# Side-chain substitutions in a minibinder against an actinomycete SUKH superfamily protein

The starting design was a 78-residue minibinder modelled with its β-strands and N-terminal loop lying against the target, a SUKH superfamily protein from Actinomycetes. All structures and binding outcomes described here were computed, and none was measured experimentally.

Target sequence: MRDIDALLTEIDEDEGLEPAATAADIDVLTPRFREVFGIDLPETIRNIWLRSDGVWVNGVHLYGTRDFEEGEQGRSVDTLGILESNERLLEGGHTIDSPLRFIGDVDDQLLAYDTSDNRWKLVDRTDWEPDDEEEDSHATCEELIRDVLESRV

Starting binder: KERYERPPGYGFAGQEISYEKIELPNGITIYIFIVINRVRPKDPSDPEQIDIYILIIIEKDGEIIKIPIKIVIYIPPQ

The predicted pose of the binder on its target:
């Protein structure tokens, strides 16, 4: 199984990555990330952002440091920001104190960190429930992202 | 659950999220959450696709009913 760095290289070779975030932009974000997620920014996400600030490939959307529009700074597609996405998703129709915090989406599912059990999950975009409690739950951010990307790259 | 997979060769073209909370006199609260995703092909001769995800939550006295709705619309190229 390819690691995430290899998967990003494949994406870059096939269609290109988006412009990288700067370390400064990421560092500005990390206190607010900690407030929202209850954990430090995973190195997996930081390393992705240092290569591509937001990722879109074959239905997989990994959030970046902020909302970006197609054409902005030469970007090939729109991509959404991680904090802005959580603000929008958590403010709305799931008004009960959800433990889920989102890092991306794939098709009609969301990639989430679950603050109640510290696991990384794939959940239905509409009702926020996993299809399979065991197979759609991962111990690390890296495992979730790799699982989602592997079949799409 | 029925899964929808985005076709290969499509890119993200935008997302709109809206939320509404409706409080009824009989103690029922209705939450409506709508996500609209636009997915456009890299080849402009292929159709555009709009995905609409609606979650309706009906709450009374701490009891909750969730009604998820998924709609996919294909827009032929001009």
């Amino acid at each position: 199984m390819r690691d995430i760095d290899a998967l990003l290289t494949e994406i870059d070779e096939d269609e290109g990555l988006e412009p990288a975030a700067t370390a400064a932009d990421i560092d500005v974000l990390t206190p607010r990330f900690r407030e929202v997620f209850g954990i430090d920014l995973p190195e997996t996400i930081r390393n992705i952002w240092l290569r591509s600030d937001g990722v879109w490939v074959n239905g997989v959307h990994l959030y970046g440091t902020r909302d970006f529009e197609e054409g902005e700074q030469g970007r090939s597609v729109d991509t959404l920001g991680i904090l802005e996405s959580n603000e929008r998703l958590l403010e709305g129709g799931h008004t009960i104190d959800s433990p889920l915090r989102f890092i991306g989406d794939v098709d009609d599912q969301l990639l989430a960190y679950d603050t109640s059990d510290n696991r990384w999950k794939l959940v239905d975009r509409t009702d926020w429930e996993p299809d399979d409690e065991e197979e759609d739950s991962h111990a690390t951010c890296e495992e979730l992202i790799r699982d989602v990307l592997e079949s799409r790259v | 659950k029925e899964r929808y997979e985005r076709p290969p060769g499509y890119g993200f073209a935008g997302q709109e999220i809206s939320y509404e909370k409706i409080e009824l006199p009989n103690g029922i609260t209705i939450y409506i959450f709508i996500v609209i995703n636009r997915v456009r092909p890299k080849d402009p001769s292929d159709p555009e696709q709009i995905d609409i995800y609606i979650l309706i939550i009906i709450e009374k006295d701490g009891e909750i009913i969730k009604i998820p709705i998924k709609i996919v619309i294909y827009i032929p190229p001009q």

The binder's Arg3 and Lys70 formed salt bridges with an acidic patch around the target's Asp108 and Asp124. Along the binder's first strand, Phe12 rested against target residues Trp56, His61, Asp78 and Leu80, and Ile17 met the helix carrying Arg88 and Leu89. The remaining strands covered the target loops around Gly92 and Thr126. Each subsequent design was built on the best so far, termed the current lead, and compared with it.

## 1. K21E

Introduced into the starting binder, K21E was a predicted improvement for binding. Neither lysine nor glutamate at this first-strand position held a steady contact with the target, so the contacts did not explain the gain. This design became the current lead.

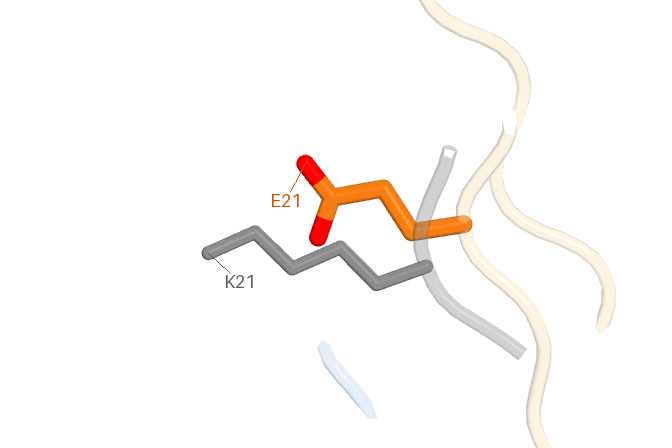
The K21E site, with no target residue near enough to draw; close-ups show the old side chain in gray, the new in orange and target residues in blue. These views use one predicted model apiece and draw its polar contacts as dashes; a bond that most other predictions lack is treated as absent in the text.

## 2. F33L

For F33L, the computed result was a loss of binding relative to the current lead. Phe33, on the second strand, had lain against the target's Leu89, Gly92 and His94, whereas the variant could not be placed with confidence. A broad, flat ring probably covered this glycine-containing surface better than a branched chain could. Phe33 was retained.

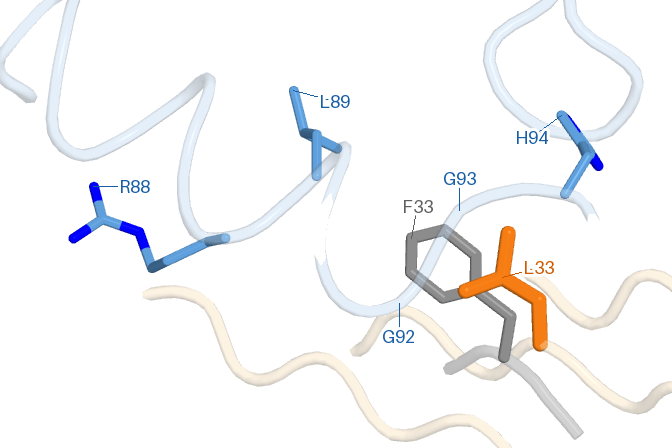
F33L beside target residues Arg88, Leu89, Gly92, Gly93 and His94.

## 3. I17V and P68D

With I17V and P68D together, predicted binding went down sharply. Ile17 had contacted the target's Arg88 and Leu89, and Pro68, on the fourth strand, its Thr126. No reliable binding arrangement emerged. Either the shorter side chain or the new charge could have been responsible, and neither was kept.

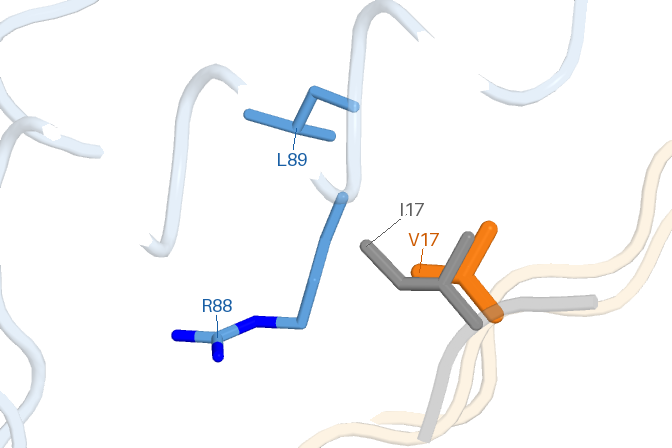
I17V beside target residues Arg88 and Leu89.

## 4. P8R

When P8R was put into the binder, modelled affinity rose. Pro8, in the N-terminal loop, had only grazed the target's Asn58, while the longer arginine settled against it. The binder's Phe33 and Val39 also gained contacts with Gly93 and Trp56, respectively, suggesting a closer fit overall. P8R was carried forward.

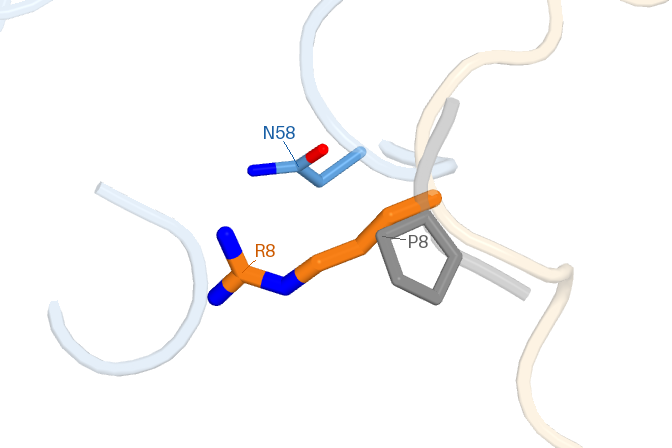
P8R beside the target's Asn58.

## 5. K70R

Once K70R was introduced, the predicted interaction weakened greatly. Lys70, on the fourth strand, had bridged the target's Asp108 and Asp124. Arginine made no lasting contact, the binder shifted, and its Arg6 lost packing against Trp56 and Asp107. Positive charge alone was evidently insufficient, perhaps because the bulkier guanidinium group fitted poorly. Lysine was kept.

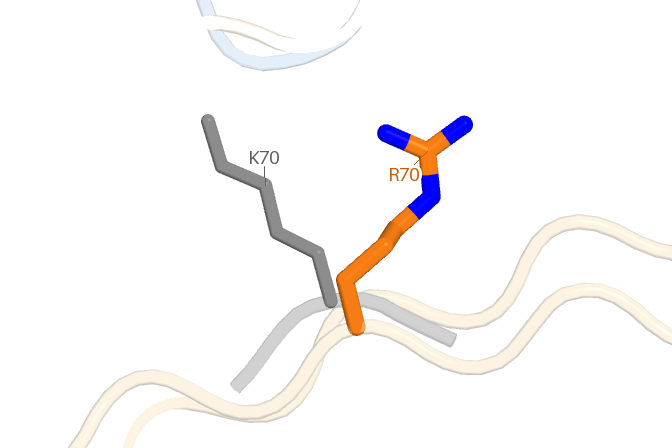
K70R, with the old binder laid onto the new pose and no target residue near enough to draw.

## 6. Y10P, Y53A and L55W

In the model, Y10P, Y53A and L55W together appeared to impair binding severely, leaving the binder's position uncertain. Tyr10 had made a backbone hydrogen bond to the target's Trp56. On the third strand, Tyr53 had covered Asp108 and Arg125, and Leu55 had met Thr126. Proline lacks a backbone NH, alanine removes a ring and tryptophan adds bulk, so any might have contributed. All were discarded.

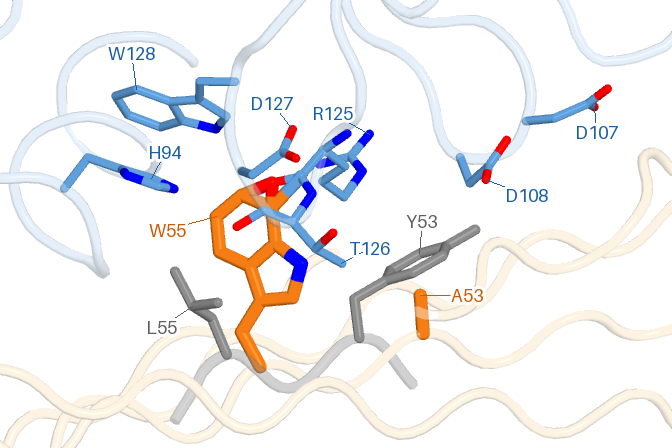
L55W and Y53A among target residues including Asp108, Arg125, Thr126 and Trp128.

## 7. K70E

Introduced into the current lead, K70E was a major setback for predicted binding. The salt bridges to the target's Asp108 and Asp124 gave way to a carboxylate close to Asp108, presumably repelling it, and new hydrogen bonds elsewhere did not compensate. Together with K70R, this suggested that the site needed both the charge and the shape of lysine, which was retained.

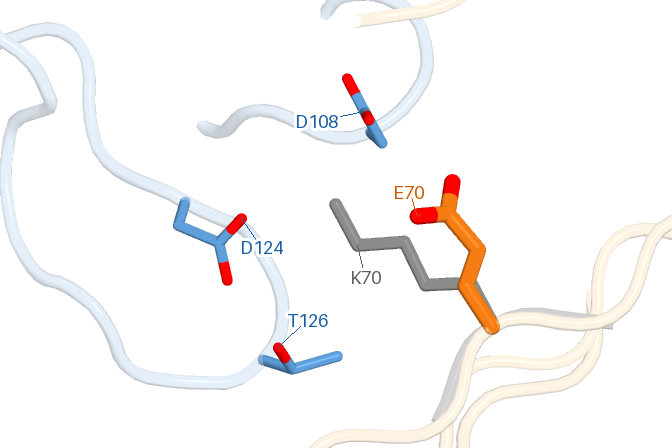
K70E beside target residues Asp108, Asp124 and Thr126.

## 8. F12A

Computed binding of the F12A variant showed a large loss relative to the current lead. Phe12 had spanned the target's Trp56, His61, Asp78 and Leu80, and with alanine no dependable complex was obtained. A methyl group presumably left this largely aromatic and hydrophobic site unfilled. The substitution was dropped.

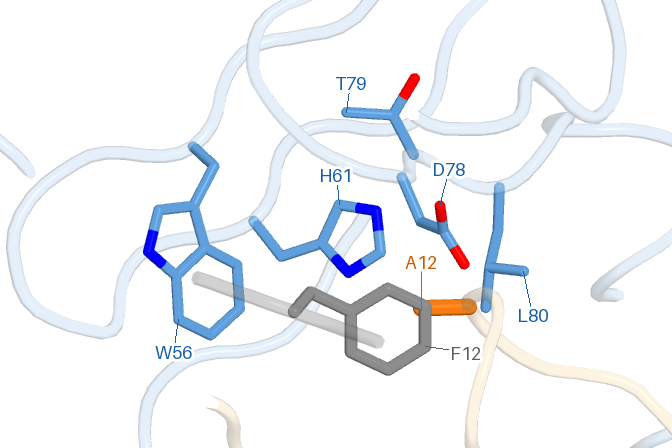
F12A laid onto the earlier design's pose, near target residues Trp56, His61, Asp78, Thr79 and Leu80.

## 9. E5R and Y19H

With E5R and Y19H, predicted binding went up markedly. Tyr19, on the first strand, had simply rested on the target's Gly92. Histidine hydrogen-bonded to the backbone of Arg88 and Gly92 and contacted Glu91, Gly92 and Thr95, plausibly because a compact polar ring suited the end of this helix.

In the N-terminal loop, Glu5 had sat near the like-charged Asp107 while forming a salt bridge with the target's Arg152. Arg5 lay against both, exchanging one charge conflict for another. The contributions could not be separated, and both substitutions entered the current lead.

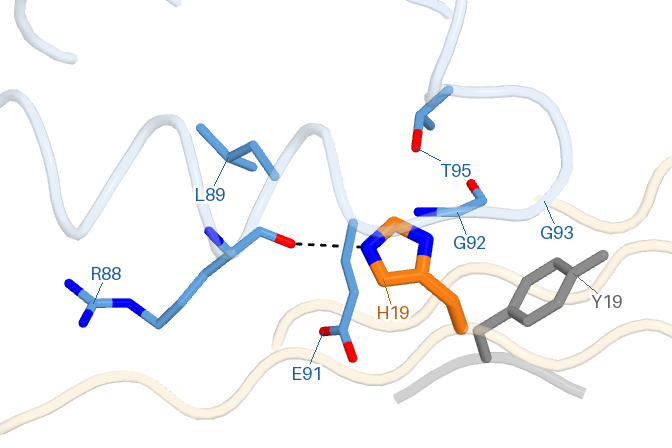
Y19H among target residues including Arg88, Glu91, Gly92 and Thr95.

## 10. F12M, F33H and I57L

When F12M, F33H and I57L were combined, modelled affinity fell steeply. Met12 kept its packing on the target's Trp56 and His61 and a backbone hydrogen bond to Asp78, but no longer packed against Asp78 or Leu80. His33 retained His94 but lost Trp128, which Phe33 had reached in the current lead. Leu57 met His94 as isoleucine had. Reduced coverage at the phenylalanine sites was a plausible, though unisolated, cause. None was adopted.

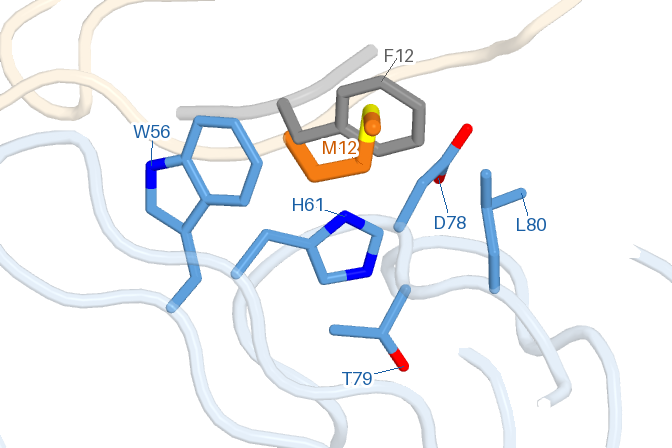
F12M beside target residues Trp56, His61, Asp78, Thr79 and Leu80.

## 11. F12L and V35D

Once F12L and V35D were introduced, the computed interaction weakened substantially. Leu12 only brushed the site that phenylalanine had filled, and backbone hydrogen bonds to the target's Asp78 and Trp56 disappeared. On the second strand, Asp35 formed a salt bridge with Arg125, which valine had scarcely reached. The loss was consistent with a need for phenylalanine at position 12, although a cost from Asp35 could not be excluded. Both were set aside.

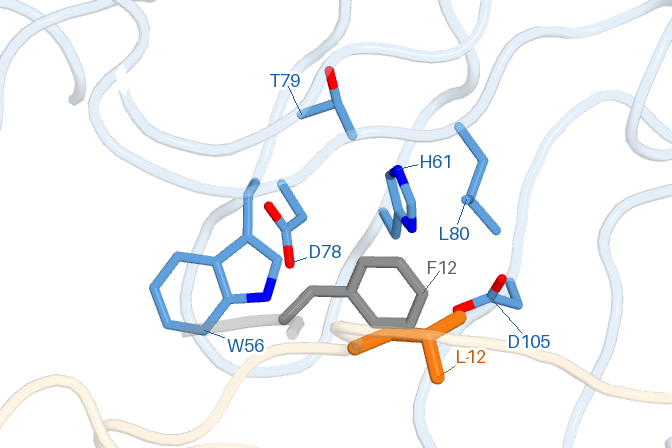
F12L among target residues including Trp56, His61, Asp78, Leu80 and Asp105.

## 12. I69T

I69T appeared to impair predicted binding strongly. Both side chains made only marginal contact with the target's Thr126, so direct contacts offered little explanation. The binder's Tyr4 lost packing against Asp108, and Arg6 its hydrogen bond to the Gly59 backbone. Ile69, on the fourth strand, may have supported the binder's own fold, and it was kept.

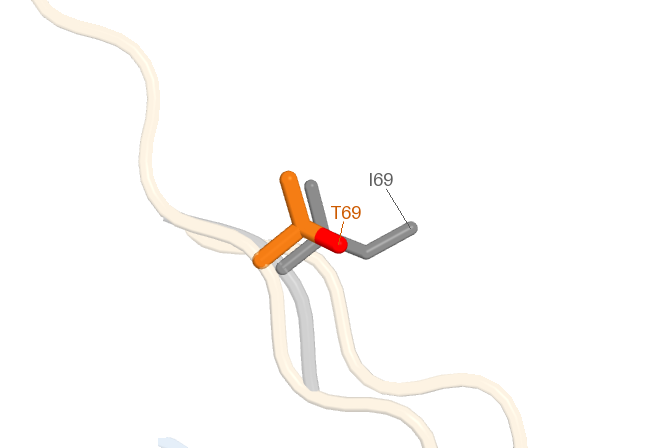
The I69T site, with no target residue near enough to draw.

## 13. R3I

Introduced into the N-terminal loop, R3I was a severe setback for modelled binding. Arg3 had formed salt bridges with the target's Asp108, Asp124 and Asp131 and hydrogen-bonded to the Asp108 backbone. Isoleucine could supply neither interaction, which probably explained why the variant had no well-defined placement. Arg3 was retained.

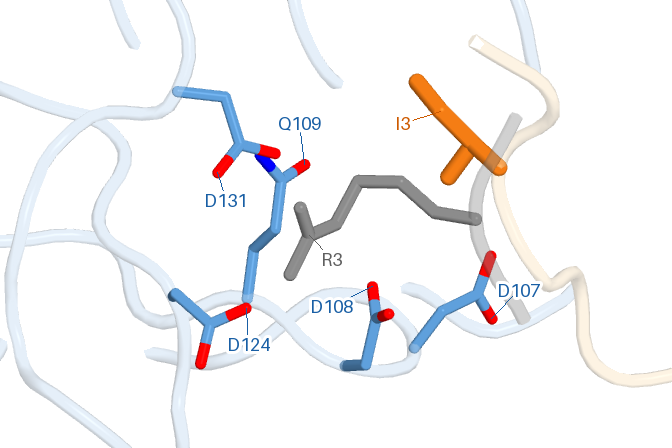
R3I beside target residues Asp107, Asp108, Gln109, Asp124 and Asp131.

## 14. G11R, Q49E and I54S

For G11R, Q49E and I54S together, the computed result was a gain in binding over the current lead. Gly11, on the first strand, had hardly reached the target, whereas arginine formed a salt bridge with Glu70 and lay against Val77. On the third strand, position 49 remained without steady contact and position 54 still only skimmed Thr126. The new charge pair may have outweighed some lost contacts in the N-terminal loop, but it was not tested alone. All three were carried forward.

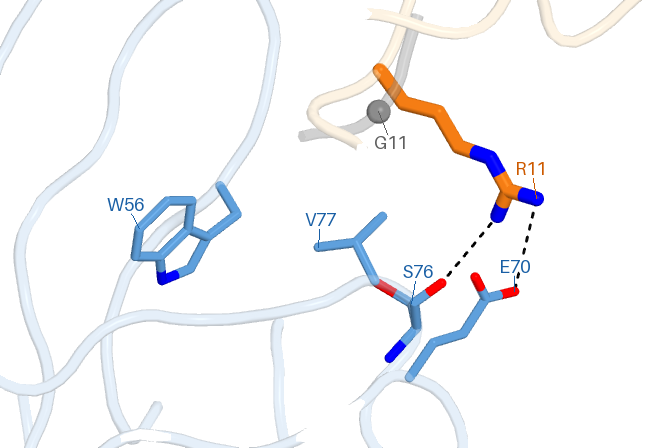
G11R beside target residues Trp56, Glu70, Ser76 and Val77.

## 15. Y31D

With Y31D, predicted binding went down. Tyr31, on the second strand, had covered the target's Gly93 and His94, while aspartate held no steady contact. The binder's His19 also lost its interactions with Arg88, Glu91 and Thr95, suggesting that the tyrosine helped to position it. Tyr31 stayed.

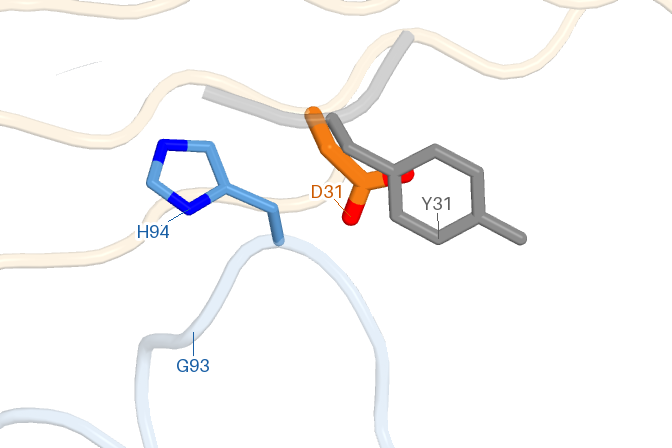
Y31D beside target residues Gly93 and His94.

## 16. R6F and Y31H

When R6F and Y31H were put into the binder, expected affinity fell considerably. Phe6 kept the contact with the target's Gly59 and the backbone hydrogen bond to Asp107, but replaced arginine's hydrogen bond to His61 with packing. His31, like Asp31, disengaged from the target, and His19 lost the same contacts as before. Either substitution could have contributed, and neither was kept.

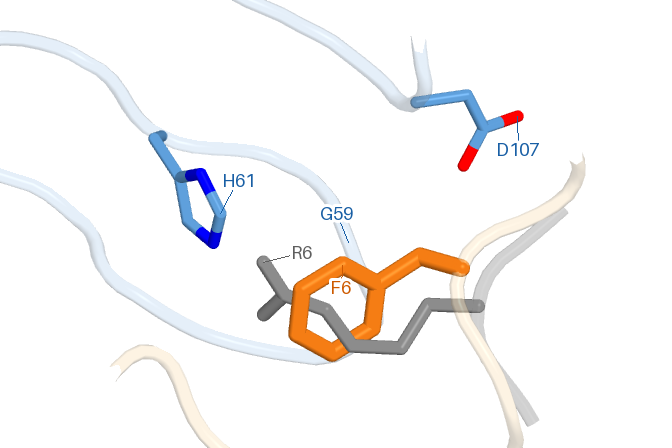
R6F beside target residues Gly59, His61 and Asp107.

## The resulting binder and the target's preferences

Design 14 was the best overall, carrying E5R, P8R, G11R, Y19H, K21E, Q49E and I54S. It was predicted to bind far better than the starting design, with a confidently modelled interface.

Final binder: KERYRRPRGYRFAGQEISHEEIELPNGITIYIFIVINRVRPKDPSDPEEIDIYSLIIIEKDGEIIKIPIKIVIYIPPQ

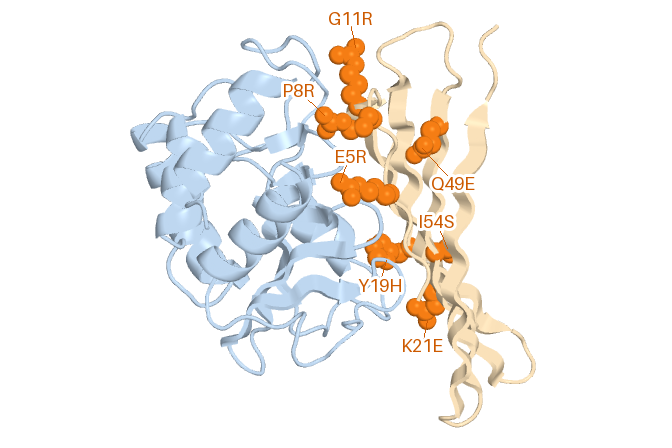
The final complex, with the target in pale blue, the binder in pale orange and side chains differing from the start as orange spheres.

The predictions favored positive binder side chains facing the target's acidic surface: Arg3 and specifically Lys70 at the patch around Asp108 and Asp124, and Arg8, which finally paired with Asp14. They also favored aromatic coverage, with Phe12 at the Trp56 and His61 site and Tyr31 and Phe33 along the stretch from Leu89 to His94. Support for a hydrogen-bonding His19 near Arg88, and for Arg11 opposite Glu70, came only from combined substitutions.

The changes to avoid, according to the predictions, were shrinking those aromatic side chains, removing or reversing charge at the acidic patch, and exchanging Lys70 for arginine. Replacing Ile69 with threonine was also disfavored, even though that position lay almost clear of the target.